The binder covered a surface made of short strand segments, helices and loops, where hydrophobic and aromatic side chains lay among arginines and lysines, next to a glycine-rich stretch. This surface belonged to a pyridoxamine 5'-phosphate oxidase N-terminal domain-containing protein from the Terrabacteria group. All structures and binding effects described here were computed, and none was measured.

Target: MAGQSPAIPAASEAGSVSVDPRAAELLSRTIIGQLGLIGLDGYPRVLPVWFEYRDGEVLIASQPNTYKGRALARNGNASLSVSTIERPYHIATVVGDATVERLPEPARIEFITAIAHRYLGDEGGSEYLVRWSKGGHPGDGELIRLRPRSVNFYLS

Starting minibinder, 94 residues: SKEEMKNKIFKLILKAFFLIHKKNIKDPELSEEKIMDLVSERLDHESPFQPYPLEIINDKLAAIEIDGRIIRIDLEKGTVKEITKEELEEDEKN

In silico complex, binder last:
Amino acid sequence: MAGQSPAIPAASEAGSVSVDPRAAELLSRTIIGQLGLIGLDGYPRVLPVWFEYRDGEVLIASQPNTYKGRALARNGNASLSVSTIERPYHIATVVGDATVERLPEPARIEFITAIAHRYLGDEGGSEYLVRWSKGGHPGDGELIRLRPRSVNFYLS
Amino acid sequence: SKEEMKNKIFKLILKAFFLIHKKNIKDPELSEEKIMDLVSERLDHESPFQPYPLEIINDKLAAIEIDGRIIRIDLEKGTVKEITKEELEEDEKN
């Protein structure tokens, strides 16, 4: 059995948050997420992110010392919104608490490799990873882990 | 170490952004921390799905493009300088 994931720790809390299966399905798709957070100046920000929905949590890999990482380390109140472009619009909204954790290099490389191929396809992901390596990004990074307080699904 | 190199490169990226935007950052009371916040937020918006627009050319040189302008980053000296596209292409040959 080949291991699929390196040591990104699973959440320790057994989730009791009720999640509409349609929201879970949408969050499992390859969609740009809109991450809401409280900025370092106290005002809200919405930032586009790649993410993975795993074990009821939203995972976002981040370079060290990014604005979003520093803001979330200060105030973990966060949200994620995803939506489709086809009518009726399918919408999932996550509200919860985010933490910023160290992401060791082996786990970071595996996570970035998988997510780049997922969002960009095999060829596009490979091109991205070449540029990522050239940009001096190897080494430890950060993992933003959004633990939902609520997950809601809407049709619009 | 890899960690020390990453911190050095990040600080040089901040210098490059300051070089390009210094007239737009005119408040003499802006701290280094405030400048870092402004630059890092800009990077989160400009490169959310791409690596920084940085290219490591070799052990001594890197380049970054900011607002269509090319900044050479000298990794040995810890300095930055705006260059032309032709100069970048020459750097890339070596």
């Amino acid at each position: 059995m080949a291991g699929q994931s390196p040591a990104i720790p699973a959440a320790s809390e057994a989730g009791s948050v009720s999640v509409d299966p349609r929201a879970a399905e949408l969050l499992s798709r390859t969609i740009i997420g809109q991450l809401g957070l409280i900025g370092l100046d106290g005002y809200p920000r919405v930032l586009p992110v790649w993410f993975e929905y795993r074990d009821g949590e939203v995972l976002i890999a981040s370079q060290p010392n990014t604005y979003k990482g520093r803001a979330l380390a200060r105030n973990g109140n966060a949200s994620l919104s995803v939506s489709t472009i086809e009518r009726p619009y399918h919408i999932a909204t996550v509200v919860g608490d985010a933490t910023v954790e160290r992401l060791p290099e082996p786990a970071r490389i595996e996570f970035i490799t998988a997510i780049a191929h997922r969002y960009l396809g095999d060829e596009g992901g490979s091109e991205y990873l070449v540029r990522w390596s050239k940009g001096g990004h190897p080494g430890d990074g950060e993992l933003i882990r959004l633990r939902p307080r609520s997950v809601n699904f809407y049709l619009s | 170490s890899k960690e020390e190199m990453k911190n050095k490169i990040f600080k040089l990226i901040l210098k490059a952004f300051f070089l390009i935007h210094k007239k737009n950052i005119k408040d003499p009371e802006l701290s280094e921390e405030k400048i870092m916040d402004l630059v890092s937020e800009r990077l989160d918006h400009e490169s959310p799905f791409q690596p920084y627009p940085l290219e490591i050319i070799n052990d001594k040189l890197a380049a970054i493009e900011i607002d269509g302008r090319i900044i050479r980053i000298d990794l040995e000296k810890g300095t930055v300088k705006e260059i032309t596209k032709e100069e970048l292409e020459e750097d890339e040959k070596n």

Each design was made from, and compared with, the best one so far, called the reference.

## Design 1: F49M, I56L

Binder F49 lay against target I32, P48 and W50, while binder I56 made a backbone hydrogen bond with target K134. With F49M and I56L, predicted binding was essentially unchanged, and neither was kept. M49 had no lasting contact, whereas L56 retained the bond and touched target G136. A loss and a gain may have cancelled.

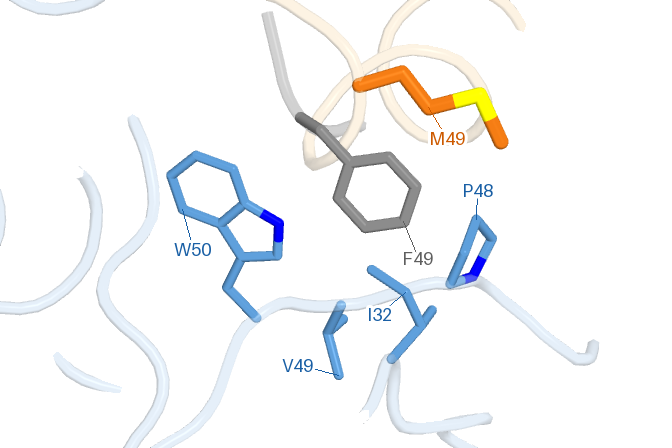
F49M near target I32, P48 and W50, with the old side chain gray, the new one orange and target residues blue. In every panel, a dashed line is a polar contact in that particular model; the text follows the consensus of the predictions, so the two can differ.

## Design 2: D37Y, E41D, Y52F, L54R

Binder D37 and E41 formed salt bridges with target R70 and R45, respectively. Binder Y52 touched target Q63 and H137, and L54 met target G135. The mutant was a far poorer predicted binder and could not be placed reliably. Removing one acid and shortening the other may have broken both bridges, but no mutation was isolated.

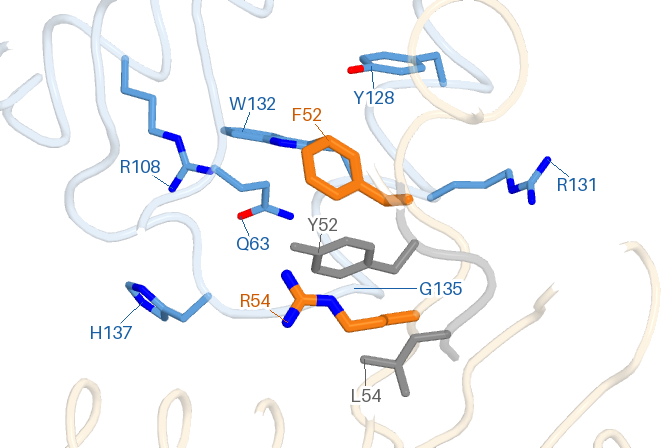
Y52F and L54R with target Q63, R131, G135 and H137.

## Design 3: Y52L

Y52L replaced a binder loop tyrosine that touched target Q63 and H137 and bonded to the latter through its backbone. It was predicted to be tolerated, leaving the reference in place. Leucine made no persistent contact, suggesting that the tyrosine's contacts contributed little.

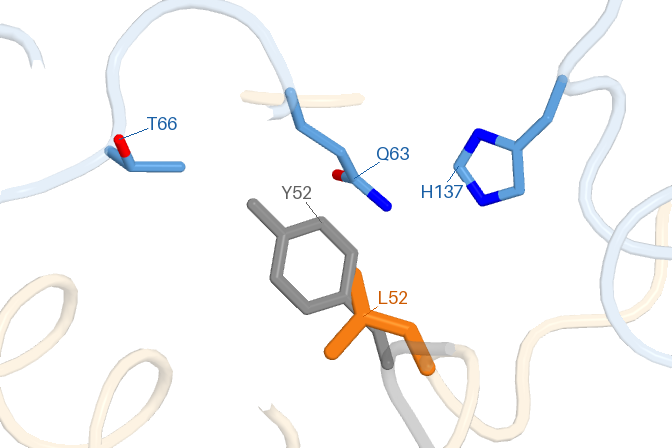
Y52L beside target Q63, T66 and H137.

## Design 4: D37A, Q50M

Binder D37, in helix 2, paired with target R70, while loop residue Q50 only grazed target Y128. Predicted affinity was much lower after these mutations, and the binding position was uncertain. Alanine cannot form a salt bridge, making D37A the likelier cause, although Q50M could have contributed.

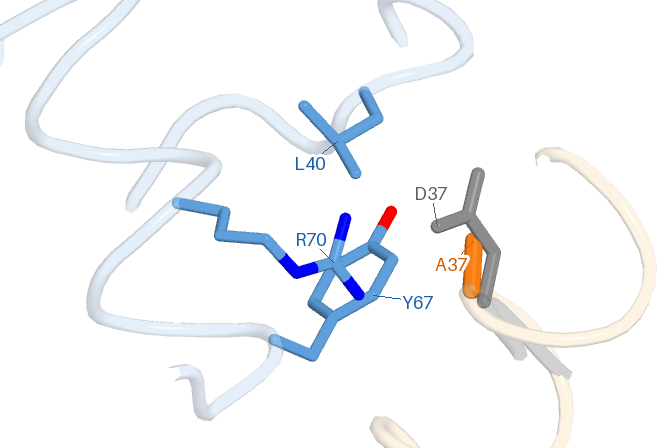
D37A near target L40, Y67 and R70.

## Design 5: S40Y, D44M, F49M, L54Y

Binder S40 hydrogen-bonded to target R70, and D44 engaged the backbone of target Y67 and K68 as well as the lysine's charge. Binder F49 covered the patch around target W50, and L54 touched target G135. This design was expected to be a much weaker binder. No dependable complex emerged, perhaps because larger, less polar side chains disrupted the bonds around target Y67.

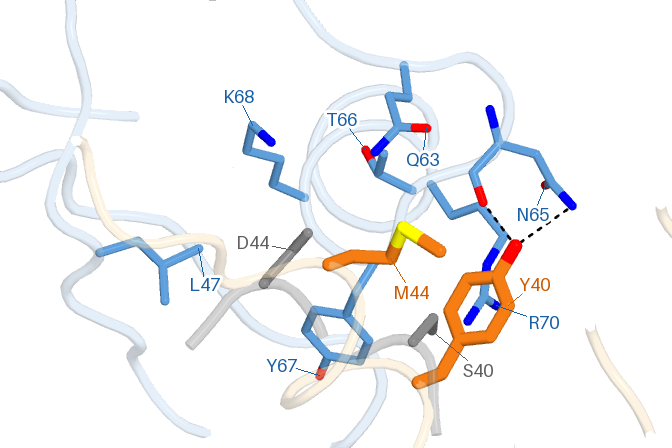
D44M and S40Y with target Y67, K68 and R70.

## Design 6: K6F, D37I, E41Q, F49Y

Binder K6 bonded to the backbone of target D140, D37 and E41 paired with target arginines, and F49 sat on the hydrophobic patch. Together, the mutations were predicted to be severely damaging. New contacts could not be assigned, but neutralizing two acids that faced arginines was a plausible cause.

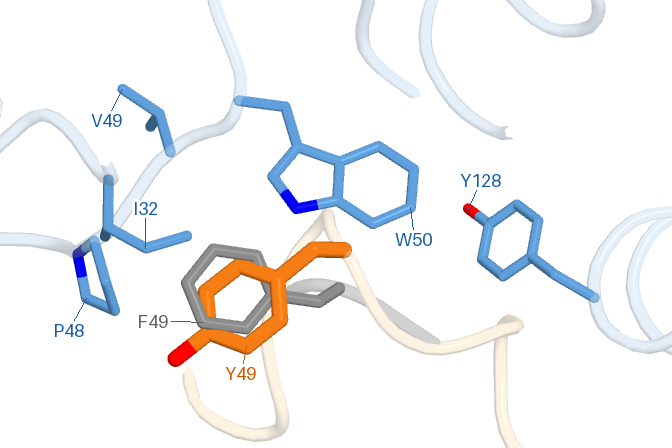
F49Y near target I32, P48, W50 and Y128.

## Design 7: H45D

Binder H45, in helix 2, rested against target L47. H45D reduced predicted binding, so the starting design remained the reference. The variant's placement was unreliable, but a carboxylate probably suited this spot poorly, since shedding water beside a leucine is costly for a charged group.

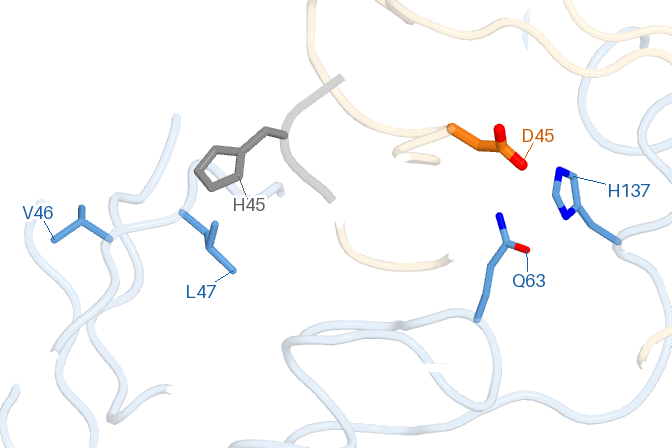
H45D, laid onto the earlier design's pose, near target V46 and L47.

## Design 8: F10Y

F10Y added a hydroxyl to a binder helix 1 ring that just brushed target N65. The result was a better predicted binder and became the reference. The binder shifted: Y10 met target Q63, K6 reached target G139, and Y52 lost its backbone bond to target H137. Tyrosine may have suited this polar edge better, though the repositioning could also have mattered.

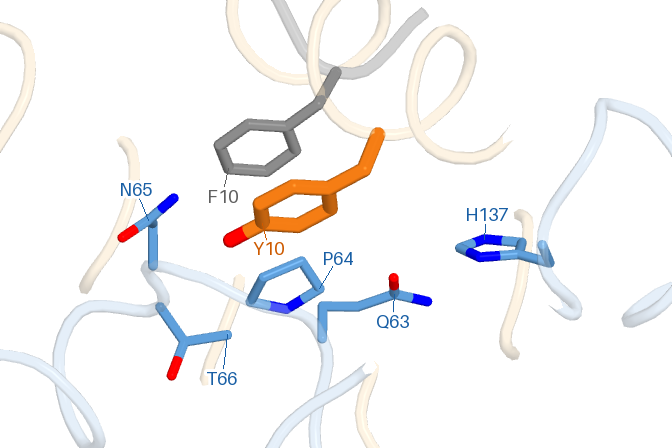
F10Y near target Q63, P64 and N65, with the old binder laid onto the new pose.

## Design 9: K6Y, Y10N

Binder K6 now paired with target E105 and touched target G139, while Y10 lay against target Q63. Replacing both lowered predicted affinity. In a shifted complex, binder Y6 touched target G136 and P138, but N10 found no stable partner. Losing the ring at position 10, the charge at position 6, or both could explain this.

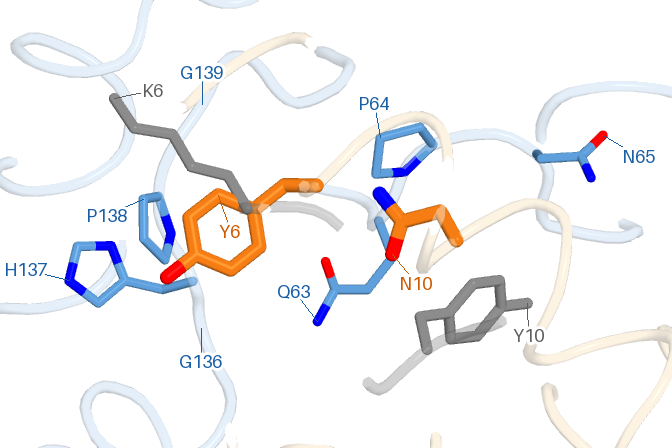
K6Y and Y10N with target Q63, G136 and P138.

## Design 10: E3K, L43M, P48Q, Y52L

Binder E3 sat near the like-charged target D140, and L43 had no regular target contact. Binder P48 skimmed target P48, W50 and Y128, while Y52 now touched target W132. The combination was predicted to be advantageous, and all four mutations were carried forward.

Binder Q48 lay against target P48 and V49 and hydrogen-bonded to the former's backbone. K3 and M43 made no lasting contact, and L52 grazed target Q63. As the binder moved, Y10 left target Q63 and L54 gained a backbone bond with target G135. Relieved repulsion and the new hydrogen bonds may all have helped, but their shares could not be separated.

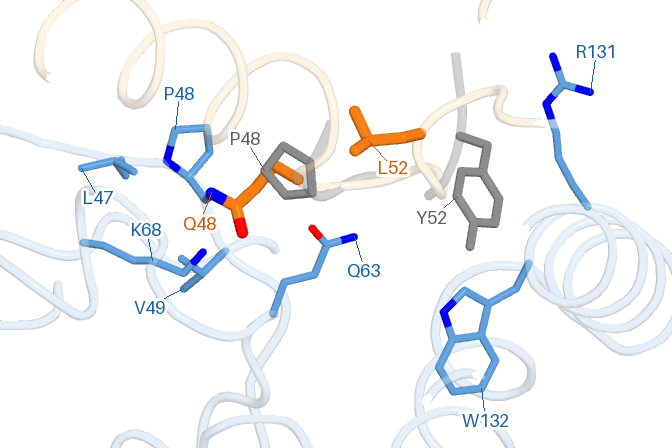
Binder mutations P48Q and Y52L with target P48, V49, Q63 and W132.

## Design 11: K6Q

In the new reference, binder K6 bonded to the backbone of target G135 and H137. K6Q left predicted binding about the same and was not retained. Glutamine touched target G139 and bonded to the backbone of target D140, while binder K2 paired with target E105. One set of polar contacts apparently substituted for another.

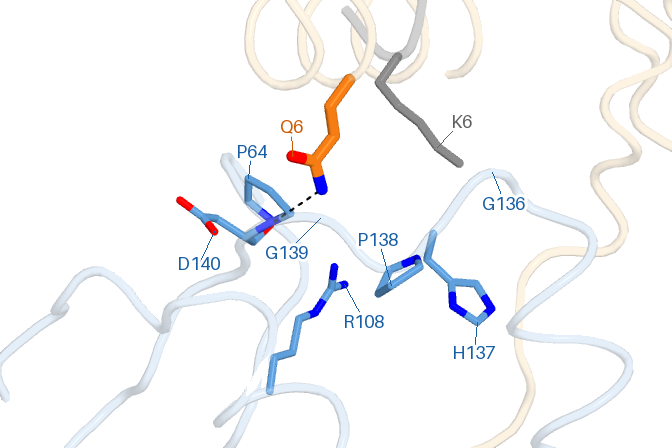
K6Q beside target H137, G139 and D140.

## Design 12: K6E, Q50S, L52Y, E55F

Binder K6 held the target's glycine-rich stretch, while Q50, L52 and E55 lightly touched target Y128, Q63 and K134, respectively. The mutant was a poorer predicted binder. Although Y52 and F55 reached target H137 and G135, E6 had no steady partner and binder L54 lost its backbone bond. An acid cannot donate lysine's hydrogen bonds, which may have been part of the cost.

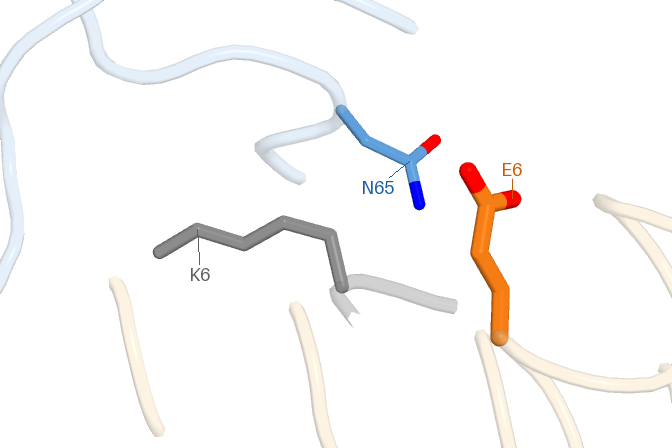
K6E with target N65, the old binder laid onto the new pose.

## Design 13: I35Q, S47T

Neither I35 nor S47, both in binder helix 2, touched the target consistently. With I35Q and S47T, predicted binding was improved, and this design became the reference. Q35 still made no regular contact, and T47 only brushed target Q63. The contacts did not explain the gain.

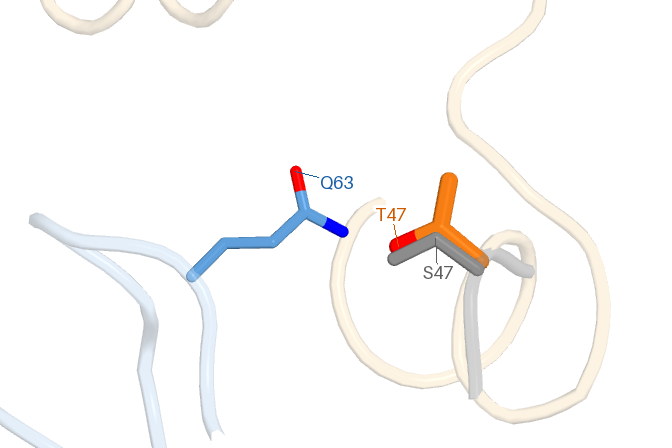
S47T beside target Q63.

## Design 14: P51S

Binder loop residue P51 nestled against target Y128, R131 and W132. P51S was predicted to be damaging. Serine bonded to the backbone of target Y128 and W132, but binder L54 and I56 lost their backbone bonds to the target. Proline's rigid ring probably both fitted the aromatic surface and positioned the following strand.

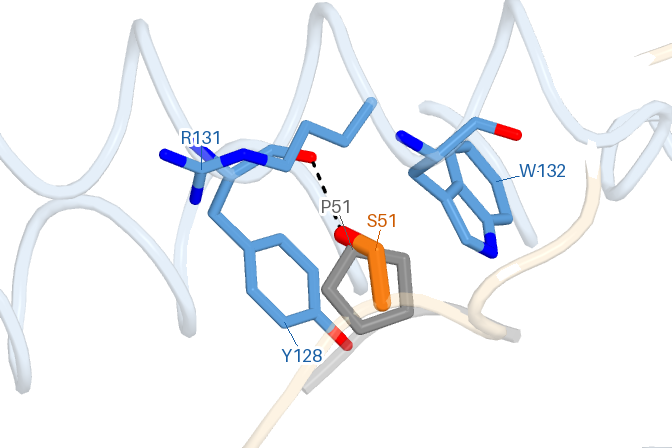
P51S with target Y128, R131 and W132.

## Design 15: T47H, L54N

Binder T47 grazed target Q63, while L54 lay against target G135 and shared a backbone bond with it. Predicted affinity was far lower for the double mutant. H47 had no consistent contact, N54 lost the bond and kept only glancing contacts, and binder D44 no longer packed against target K68. Leucine may have helped seat the strand, although T47H could share the blame.

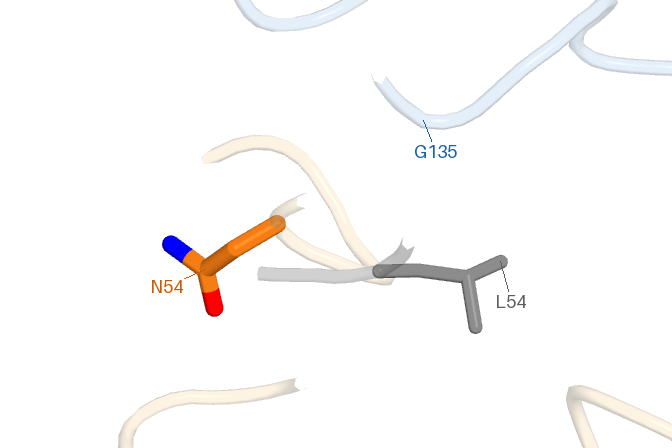
L54N beside target G135.

## What the predictions favored

Design 13 was the overall best and was expected to be a much stronger binder than the start. It carried E3K, F10Y, I35Q, L43M, S47T, P48Q and Y52L, and its interface was modelled with confidence.

Final sequence: SKKEMKNKIYKLILKAFFLIHKKNIKDPELSEEKQMDLVSERMDHETQFQPLPLEIINDKLAAIEIDGRIIRIDLEKGTVKEITKEELEEDEKN

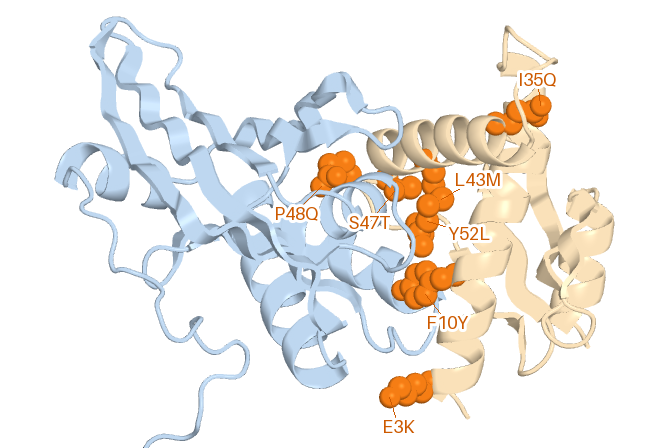
The whole final complex, with the target pale blue, the binder pale orange and side chains that differ from the start as orange spheres.

The predictions favored an acidic face on binder helix 2, with D37, E41 and D44 meeting target R70, R45 and K68, supported by the small, polar S40. Every design that altered these residues fared far worse, though always with several mutations at once. Beside target L47, binder H45 was preferred to an acid.

Single mutations supported tyrosine at binder position 10, which finally hydrogen-bonded to target R108 and the backbone of P138, and proline at 51, against target Y128 and W132. Binder L54 and I56 paired their backbones with target G135 and K134. Glutamine at 48 and removal of the acid at 3 were favored only as part of a group. Binder positions 6, 49 and 52 were more permissive, accepting glutamine, methionine (alongside I56L) and leucine, respectively.

The predictions thus argued for keeping the helix acids, Y10, P51 and the leucine at 54, for avoiding acids near target L47 or D140, and against trading the strand's backbone bonds for new side-chain contacts.